The surface this binder covers is greasy in the middle and charged around the edges. Phenylalanine, isoleucine and leucine side chains, contributed by strands, a helix and a loop, form the centre, while lysines, arginines and glutamates sit close by, with a tyrosine from another helix to one side. It belongs to a DUF3850 domain-containing protein from Morganellaceae, and the binder is a nanobody, which reaches it with all three of its CDR loops. Every structure and every outcome below was computed, by predicting the complex and judging its interface; nothing was measured.

Target sequence: MQRYTHELKINPQYFNQVRIGAKKAEFRRADRDFQVGDILVLREFNAIPPREFRHLFHYGEYTGNIIRAVITDITCINSIIPELGDKPKFVMLSFSILEGDE

Starting nanobody: QVQLVESGGGVVQPGRSLRLSCAASGSVALIFQMGWYRQAPGKQRELVASIEVLIGSTNYADSVKGRFTISRDNSKNTMYLQMNSLKPEDTAVYYCYAIDFFNIDDEFNEDYYYWGQGTQVTVSS

A model of the two together, with the target as the first chain:
């Protein structure tokens, strides 16, 4: 069975929380087919500056740091928060960090 | 729509404490994340602390770790920032913010945040 890899942006503060094991889940719009066993590549991304400076084209950039993780569970958030309705679908992706990879 | 009302700012001496409050109203069930930014004179707005509502994960800027604590009272839809051991460098206007679930993929675009009006915190002797 083919395993899929998903690249996701994550800000530096949350990236660090994942790296040290304090954050073990991410909330995302399910705009793609996430499955248990799929691989997340969490890419650290420095956010764009405040809106008043956006005209200077400081969109942000990737730092080059990544974390690889495997999805261990997927929870549908819409069933927990009925005010979200049925669409779009929102999920909590629970994951475990893949250690030792380079 | 989400409305945010801040309170608790003021003038204090270094080493003292303040507690900021941010009361949320409106479509509060849709809130994914809340937190605080601050902007000091002549500086860019910076994230101070955030909390993810469903699982309670918190995040802090390095400059405030160990001194500031973010918390949320779900029964009152109110977020707090406990600021201990205040320093002159903490002087800024503090803004509370919220992100709803429909904007979860736009966390890098502040145009989609809900913002409070800001409250001034001044730390001076």

Residues are numbered sequentially along each chain as shown, not by an antibody scheme. In the starting model, the binder's F101, F102 and I104 in CDR3 and L54 in CDR2 covered the greasy centre, around the target's F27, I77, I81, L84 and F90. At the charged edge, the binder's E52 paired with the target's K23, and its D105 with the target's R29. Each variant below was built on the running best, the best design so far, which at first was the starting nanobody.

The first variant was E107R, in CDR3. The old glutamate made only slight contact with the target's K9, although the target's E26 was nearby. The interface with the target after E107R was predicted to be plausibly more stable, a plain gain, and the change was carried forward. In the model, R107 formed a salt bridge with the target's E26 and its side chain hydrogen-bonded to the backbone of F27. It also lay along R28, a like charge that the new bonds presumably outweighed. Swapping a negative side chain for a positive one beside a glutamate is the likely reason for the gain.

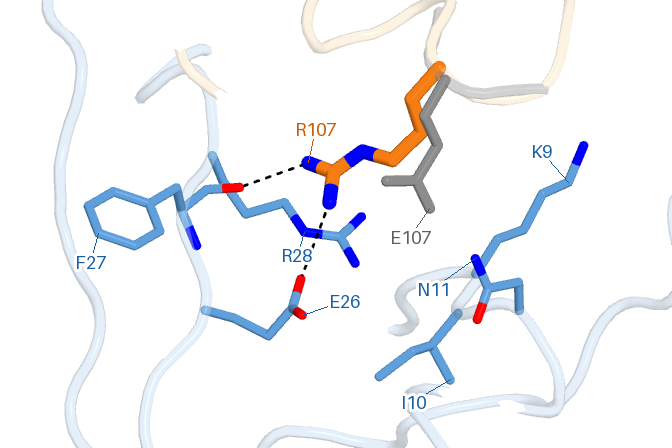
Close-up of E107R, with the old side chain in gray, the new one in orange and target residues including E26, F27 and R28 in blue. Each close-up shows one of several predicted models, with close polar atoms joined by dashes; some don't hold up in repeat predictions, and the text doesn't count them.

The next variant, R107H, changed that same position. R107 now held the salt bridge to the target's E26 and the hydrogen bond to F27's backbone. In the R107H variant, predicted recognition of the target was poorer than in the running best, so the arginine stayed. H107 made no steady contact with the target, though the binder's Q33 now rested against the target's Y14. Histidine is shorter than arginine and much less reliably charged, which probably cost it the pairing with E26.

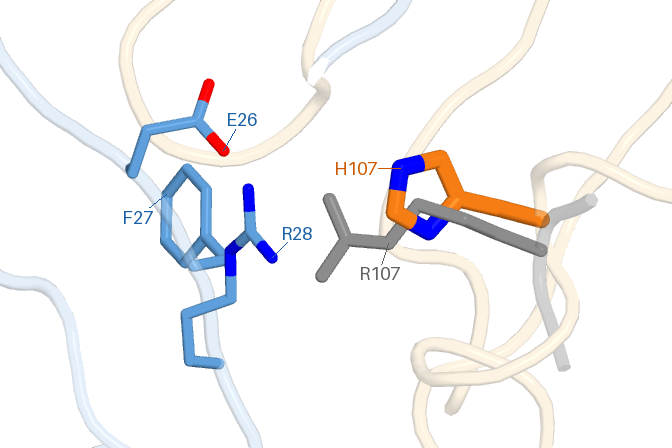
Close-up of R107H beside the target's E26, F27 and R28.

Then came a double variant, N59I in CDR2 with F108N in CDR3. N59 lay against the target's Q13 and Y14, while F108 spread over K9, I10, N11, F45 and A47. When introduced into this binder together, N59I and F108N were predicted to improve binding to the target, again a plain gain, and the pair joined the running best. I59 kept its place against Q13 and Y14. N108 covered less of the target than the phenylalanine had, but hydrogen-bonded to N11 and still touched A47; elsewhere, the binder's I104 let go of the target's R28 and R29. A polar side chain beside N11 may have helped, as may a greasier one beside Y14, but the two changes were not tested apart.

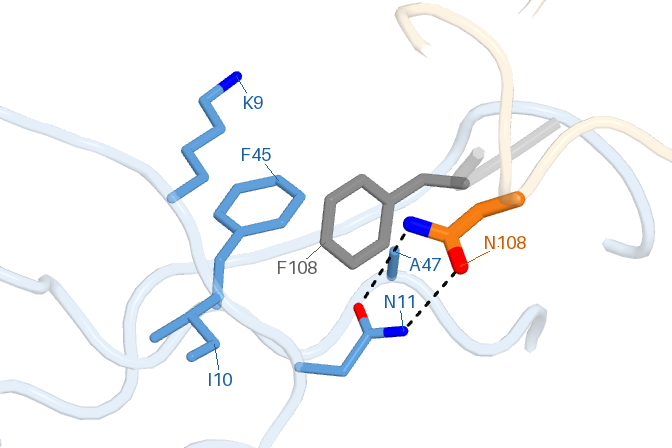
Close-up of F108N, with the target's K9, I10, N11, F45 and A47.

E52W replaced a CDR2 glutamate that leaned on the target's Y14 and formed a salt bridge with K23, despite sitting near the like-charged E26. E52W seemed to diminish predicted affinity, and by a large margin, so E52 was kept. The model could not place W52 with any confidence, so there are no new contacts to read. The likeliest cost is the negative charge facing K23, which tryptophan cannot supply.

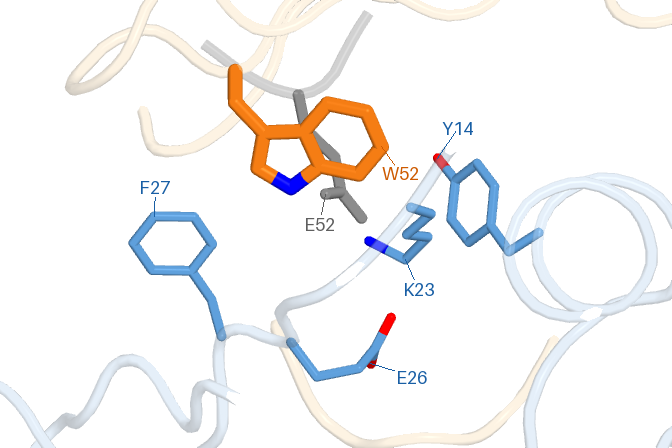
Close-up of E52W near the target's Y14, K23, E26 and F27.

The next variant paired V53T in CDR2 with F102Y in CDR3. V53 had no steady contact with the target. F102 rested against the target's L84, P88 and F90, and its backbone hydrogen-bonded to R29. Once the V53T, F102Y variant was considered, binding of the binder to the target was expected to decrease relative to the running best, and neither change was kept. The contacts do not explain this. T53 still touched nothing steadily, while Y102 kept all of the phenylalanine's contacts and added a side-chain hydrogen bond to the backbone of L84. The binder's Q33 and I104 also gained contacts, with the target's Y14 and R28.

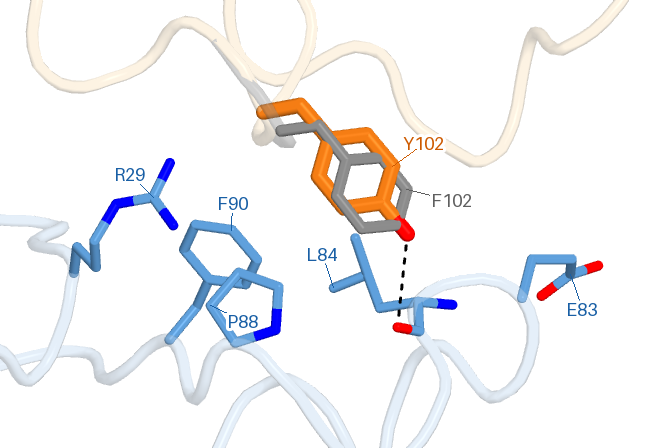
Close-up of F102Y, with the target's R29, E83, L84, P88 and F90.

S50M, in CDR2, enlarged a small side chain that only grazed the target's Y14. In the S50M variant, the bond with the target was predicted to be much weaker than in the running best, which kept its serine. M50 did rest against Y14, but the whole binder shifted. E52 lost its salt bridge with the target's K23, L54 came off I77, and D105 ended up near the like-charged D31. The bulkier methionine probably did not fit without disturbing its neighbours.

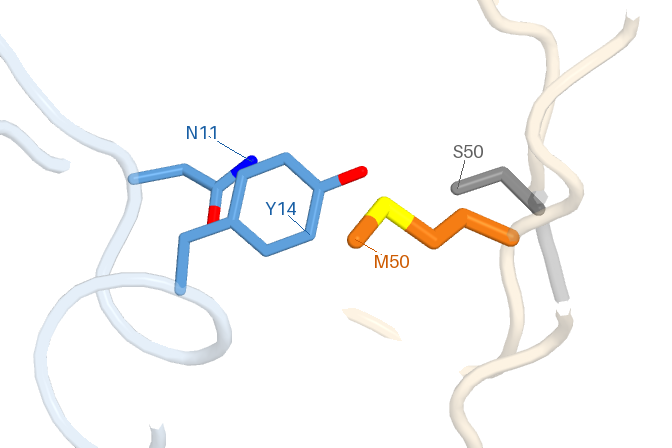
Close-up of S50M, with the target's N11 and Y14.

Another variant combined F102Y with I104A, both in CDR3. F102 still sat against the target's L84, P88 and F90 with its backbone bonded to R29, and I104 rested on F27 and F90. The interface with the target after F102Y and I104A was predicted to be plausibly far less stable, and the running best was unchanged. Y102 kept the old contacts, but A104 had no steady ones. The binder's I55 also came away from F27, and R107 lost its hydrogen bond to F27's backbone, while E52 gained one to Y14. Alanine is probably too small to fill isoleucine's place against F27 and F90, though this variant alone cannot divide the blame.

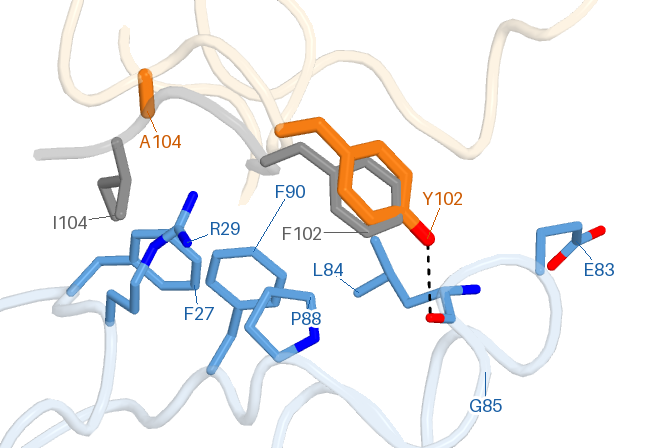
Close-up of F102Y and I104A, with target residues including F27, R29, L84, P88 and F90.

E52D and F102H were tried together. E52 provided the salt bridge to the target's K23, and F102 the greasy contact with L84, P88 and F90. In the E52D, F102H variant, predicted recognition of the target was far poorer than in the running best, and both original residues stayed. Neither new side chain was placed reliably, so the loss cannot be assigned to one or the other. Aspartate keeps the charge but is shorter, which may have weakened its reach towards K23.

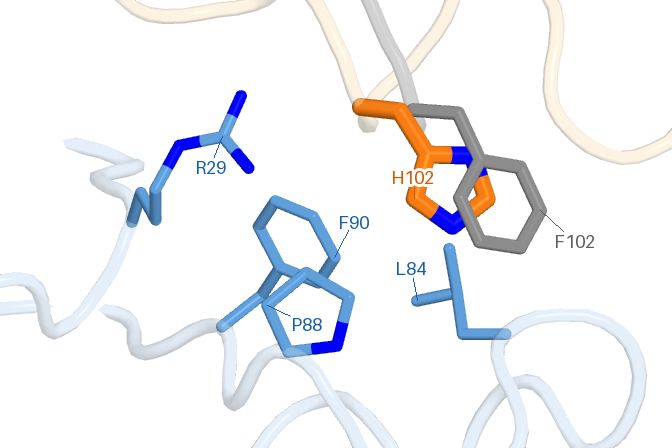
Close-up of F102H, with the target's R29, L84, P88 and F90.

I55Q put a polar side chain in CDR2 where an isoleucine had rested on the target's F27. When introduced into this binder, I55Q was predicted to impair binding to the target severely, and I55 was retained. The model gave no trustworthy position for Q55. A polar amide is a poor substitute for a greasy side chain against a phenylalanine ring, which is the probable reason.

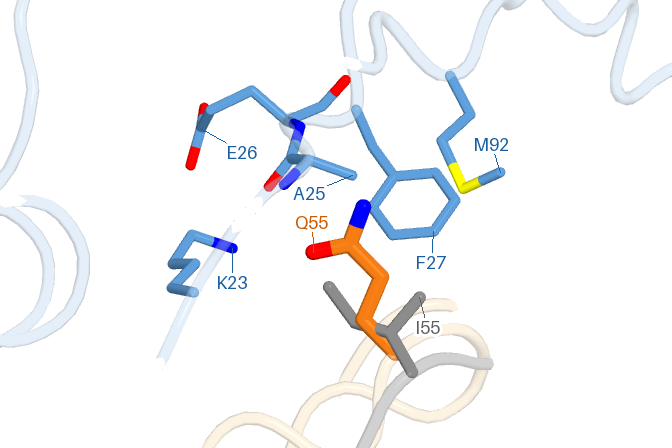
Close-up of I55Q laid onto the earlier design's pose, near the target's K23, A25, E26, F27 and M92.

F32W, in CDR1, was combined with N108M, in CDR3. F32 lay against the target's F27, and N108 held its hydrogen bond to N11 alongside its contact with A47. Together, F32W and N108M seemed to diminish predicted affinity sharply, so the running best did not change. Neither W32 nor M108 could be placed with confidence. Methionine cannot replace asparagine's hydrogen bond to N11, and tryptophan may be too large for its spot, but the pair leaves those effects tangled.

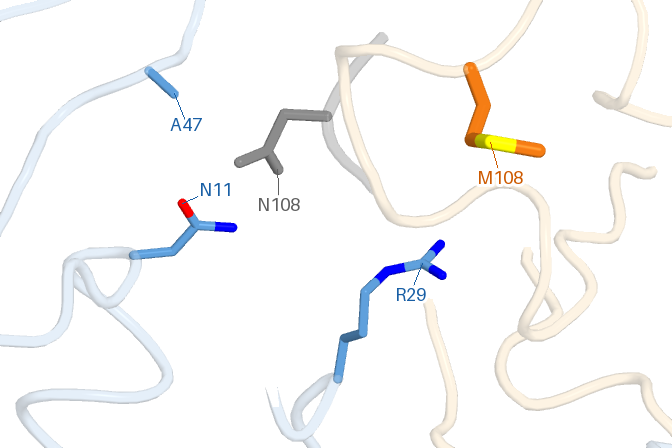
Close-up of N108M laid onto the earlier design's pose, with the target's N11, R29 and A47.

I104Y changed the CDR3 isoleucine that rested on the target's F27 and F90. Once the I104Y variant was considered, binding of the binder to the target was expected to decrease greatly relative to the running best, and I104 remained. Y104 still lay on F27 and hydrogen-bonded to E26, but it lost F90 and the binder shifted. F101 came off F27, and R107 lost both its salt bridge with E26 and its bond to F27's backbone. The larger, more polar tyrosine probably displaced what surrounded it.

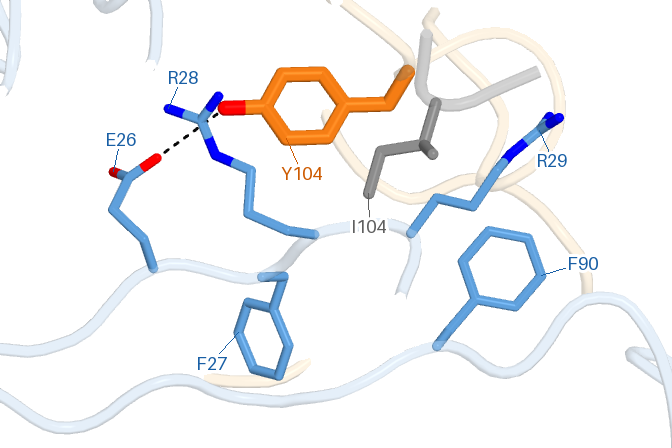
Close-up of I104Y, with the target's E26, F27, R28, R29 and F90.

F102Y was then tested on its own, at the residue resting on the target's L84, P88 and F90. In the F102Y variant, the bond with the target was predicted to be about as strong as in the running best, which kept its phenylalanine. Y102 held the same greasy contacts and traded the backbone hydrogen bond to R29 for a side-chain one to the backbone of L84, a plausible even exchange. This sheds light on the earlier pairs: their losses more likely came from V53T and I104A, or from the combinations, than from F102Y itself.

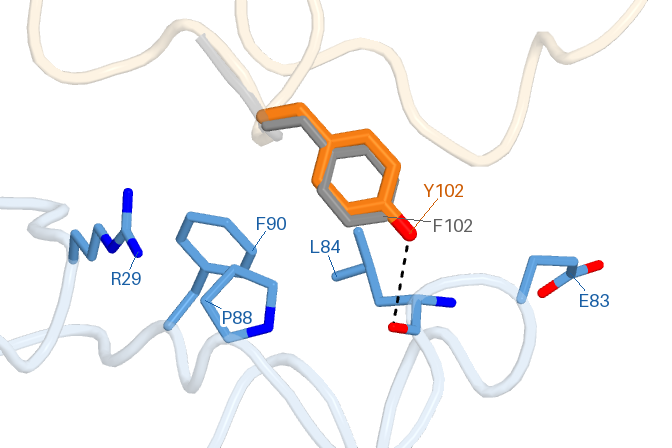
Close-up of F102Y as a single change, with the target's R29, E83, L84, P88 and F90.

F32L and I104M, in CDR1 and CDR3, came as a pair. F32 and I104 both rested on the target's F27, with I104 also reaching F90. The interface with the target after F32L and I104M was predicted to be plausibly far less stable, and neither was adopted. Neither new side chain had a dependable position. Both are greasy, so polarity is not the explanation; shape may matter here, but the variant does not show at which position.

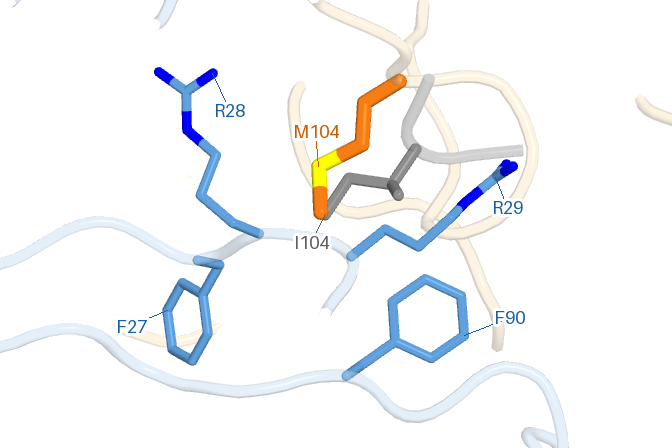
Close-up of I104M, with the target's F27, R28, R29 and F90.

A29V slightly enlarged a CDR1 alanine resting against the target's E83. In the A29V variant, predicted recognition of the target was much poorer than in the running best, so the alanine stayed. V29 could not be placed with confidence, and the contacts offer no explanation for so large an effect. Tight space around the alanine is one possibility.

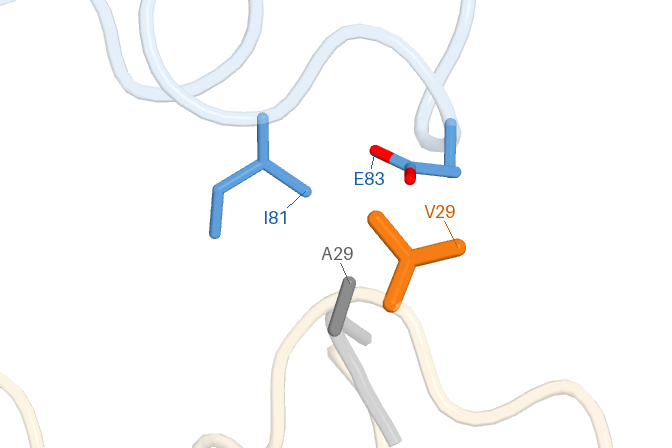
Close-up of A29V laid onto the earlier design's pose, with the target's I81 and E83.

I104V was joined by E110D, also in CDR3. I104 rested on the target's F27 and F90; E110 had no steady contact. When introduced into this binder, the pair was predicted to impair binding to the target badly, and the running best stood. V104 made only faint contact with F27 and R29, and D110 only brushed H58. The binder shifted, and N108 lost its contacts with N11 and A47. Valine's shorter side chain probably filled the space less well, although E110D may have contributed.

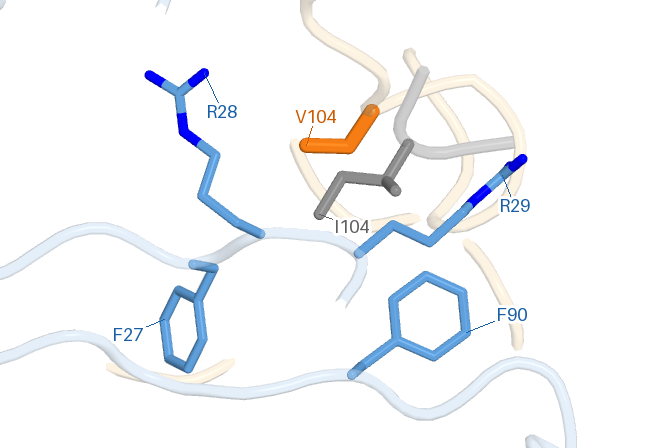
Close-up of I104V, with the target's F27, R28, R29 and F90.

T58Y, in CDR2, was paired with F102H. T58 only skimmed the target's Q17, while F102 sat in its greasy setting of L84, P88 and F90. T58Y and F102H together seemed to diminish predicted affinity heavily, and neither was kept. Y58 found no steady contact. H102 kept its backbone bond to R29 and its place on F90, but lost L84 and P88. The binder shifted: R107 lost its bond to F27's backbone and N108 its contacts with N11 and A47, while Q33 and L47 gained contact with Y14 and Q13. Histidine's more polar ring probably suits this greasy spot less well, though T58Y may share the blame.

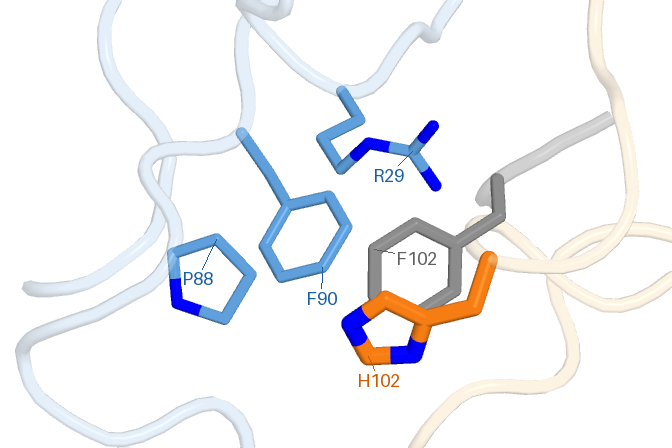
Close-up of F102H, with the old binder laid onto the new pose and the target's R29, P88 and F90.

The best design overall was therefore the starting nanobody with E107R, N59I and F108N. It was predicted to be far better than the start, with moderate confidence in its modelled interface.

Final nanobody: QVQLVESGGGVVQPGRSLRLSCAASGSVALIFQMGWYRQAPGKQRELVASIEVLIGSTIYADSVKGRFTISRDNSKNTMYLQMNSLKPEDTAVYYCYAIDFFNIDDRNNEDYYYWGQGTQVTVSS

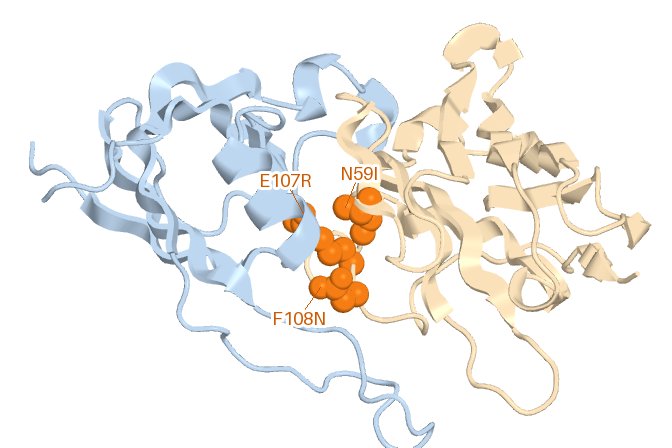
The whole final complex, with the target in pale blue, the binder in pale orange and the side chains that differ from the start as orange spheres.

What this target wants from a binder, as far as the predictions show, is a closely fitted greasy core with well-placed charges around it. For the core, they favor isoleucine at 104: every substitute tried there did much worse, and tyrosine did so on its own. They also favor isoleucine at 55, against the target's F27, where polar glutamine fared badly. At 102 they favor a large aromatic residue, with phenylalanine and tyrosine about equal; histidine appeared only in losing pairs. F32 is best left alone, though its replacements were never tested singly. F101 and L54 touch much of the same core but were not varied, so their importance is inferred from contacts only.

At the edge, the predictions favor arginine at 107, facing the target's E26, and glutamate at 52, facing K23. Asparagine at 108 and isoleucine at 59 came in together, so their separate worth is unknown, but 108 does offer a hydrogen bond to the target's N11. Small residues are favored at 29 and 50, where larger ones carried a heavy predicted cost. The things to avoid are added bulk at those tight positions, polar groups against F27, and the loss of a charge that already has its partner.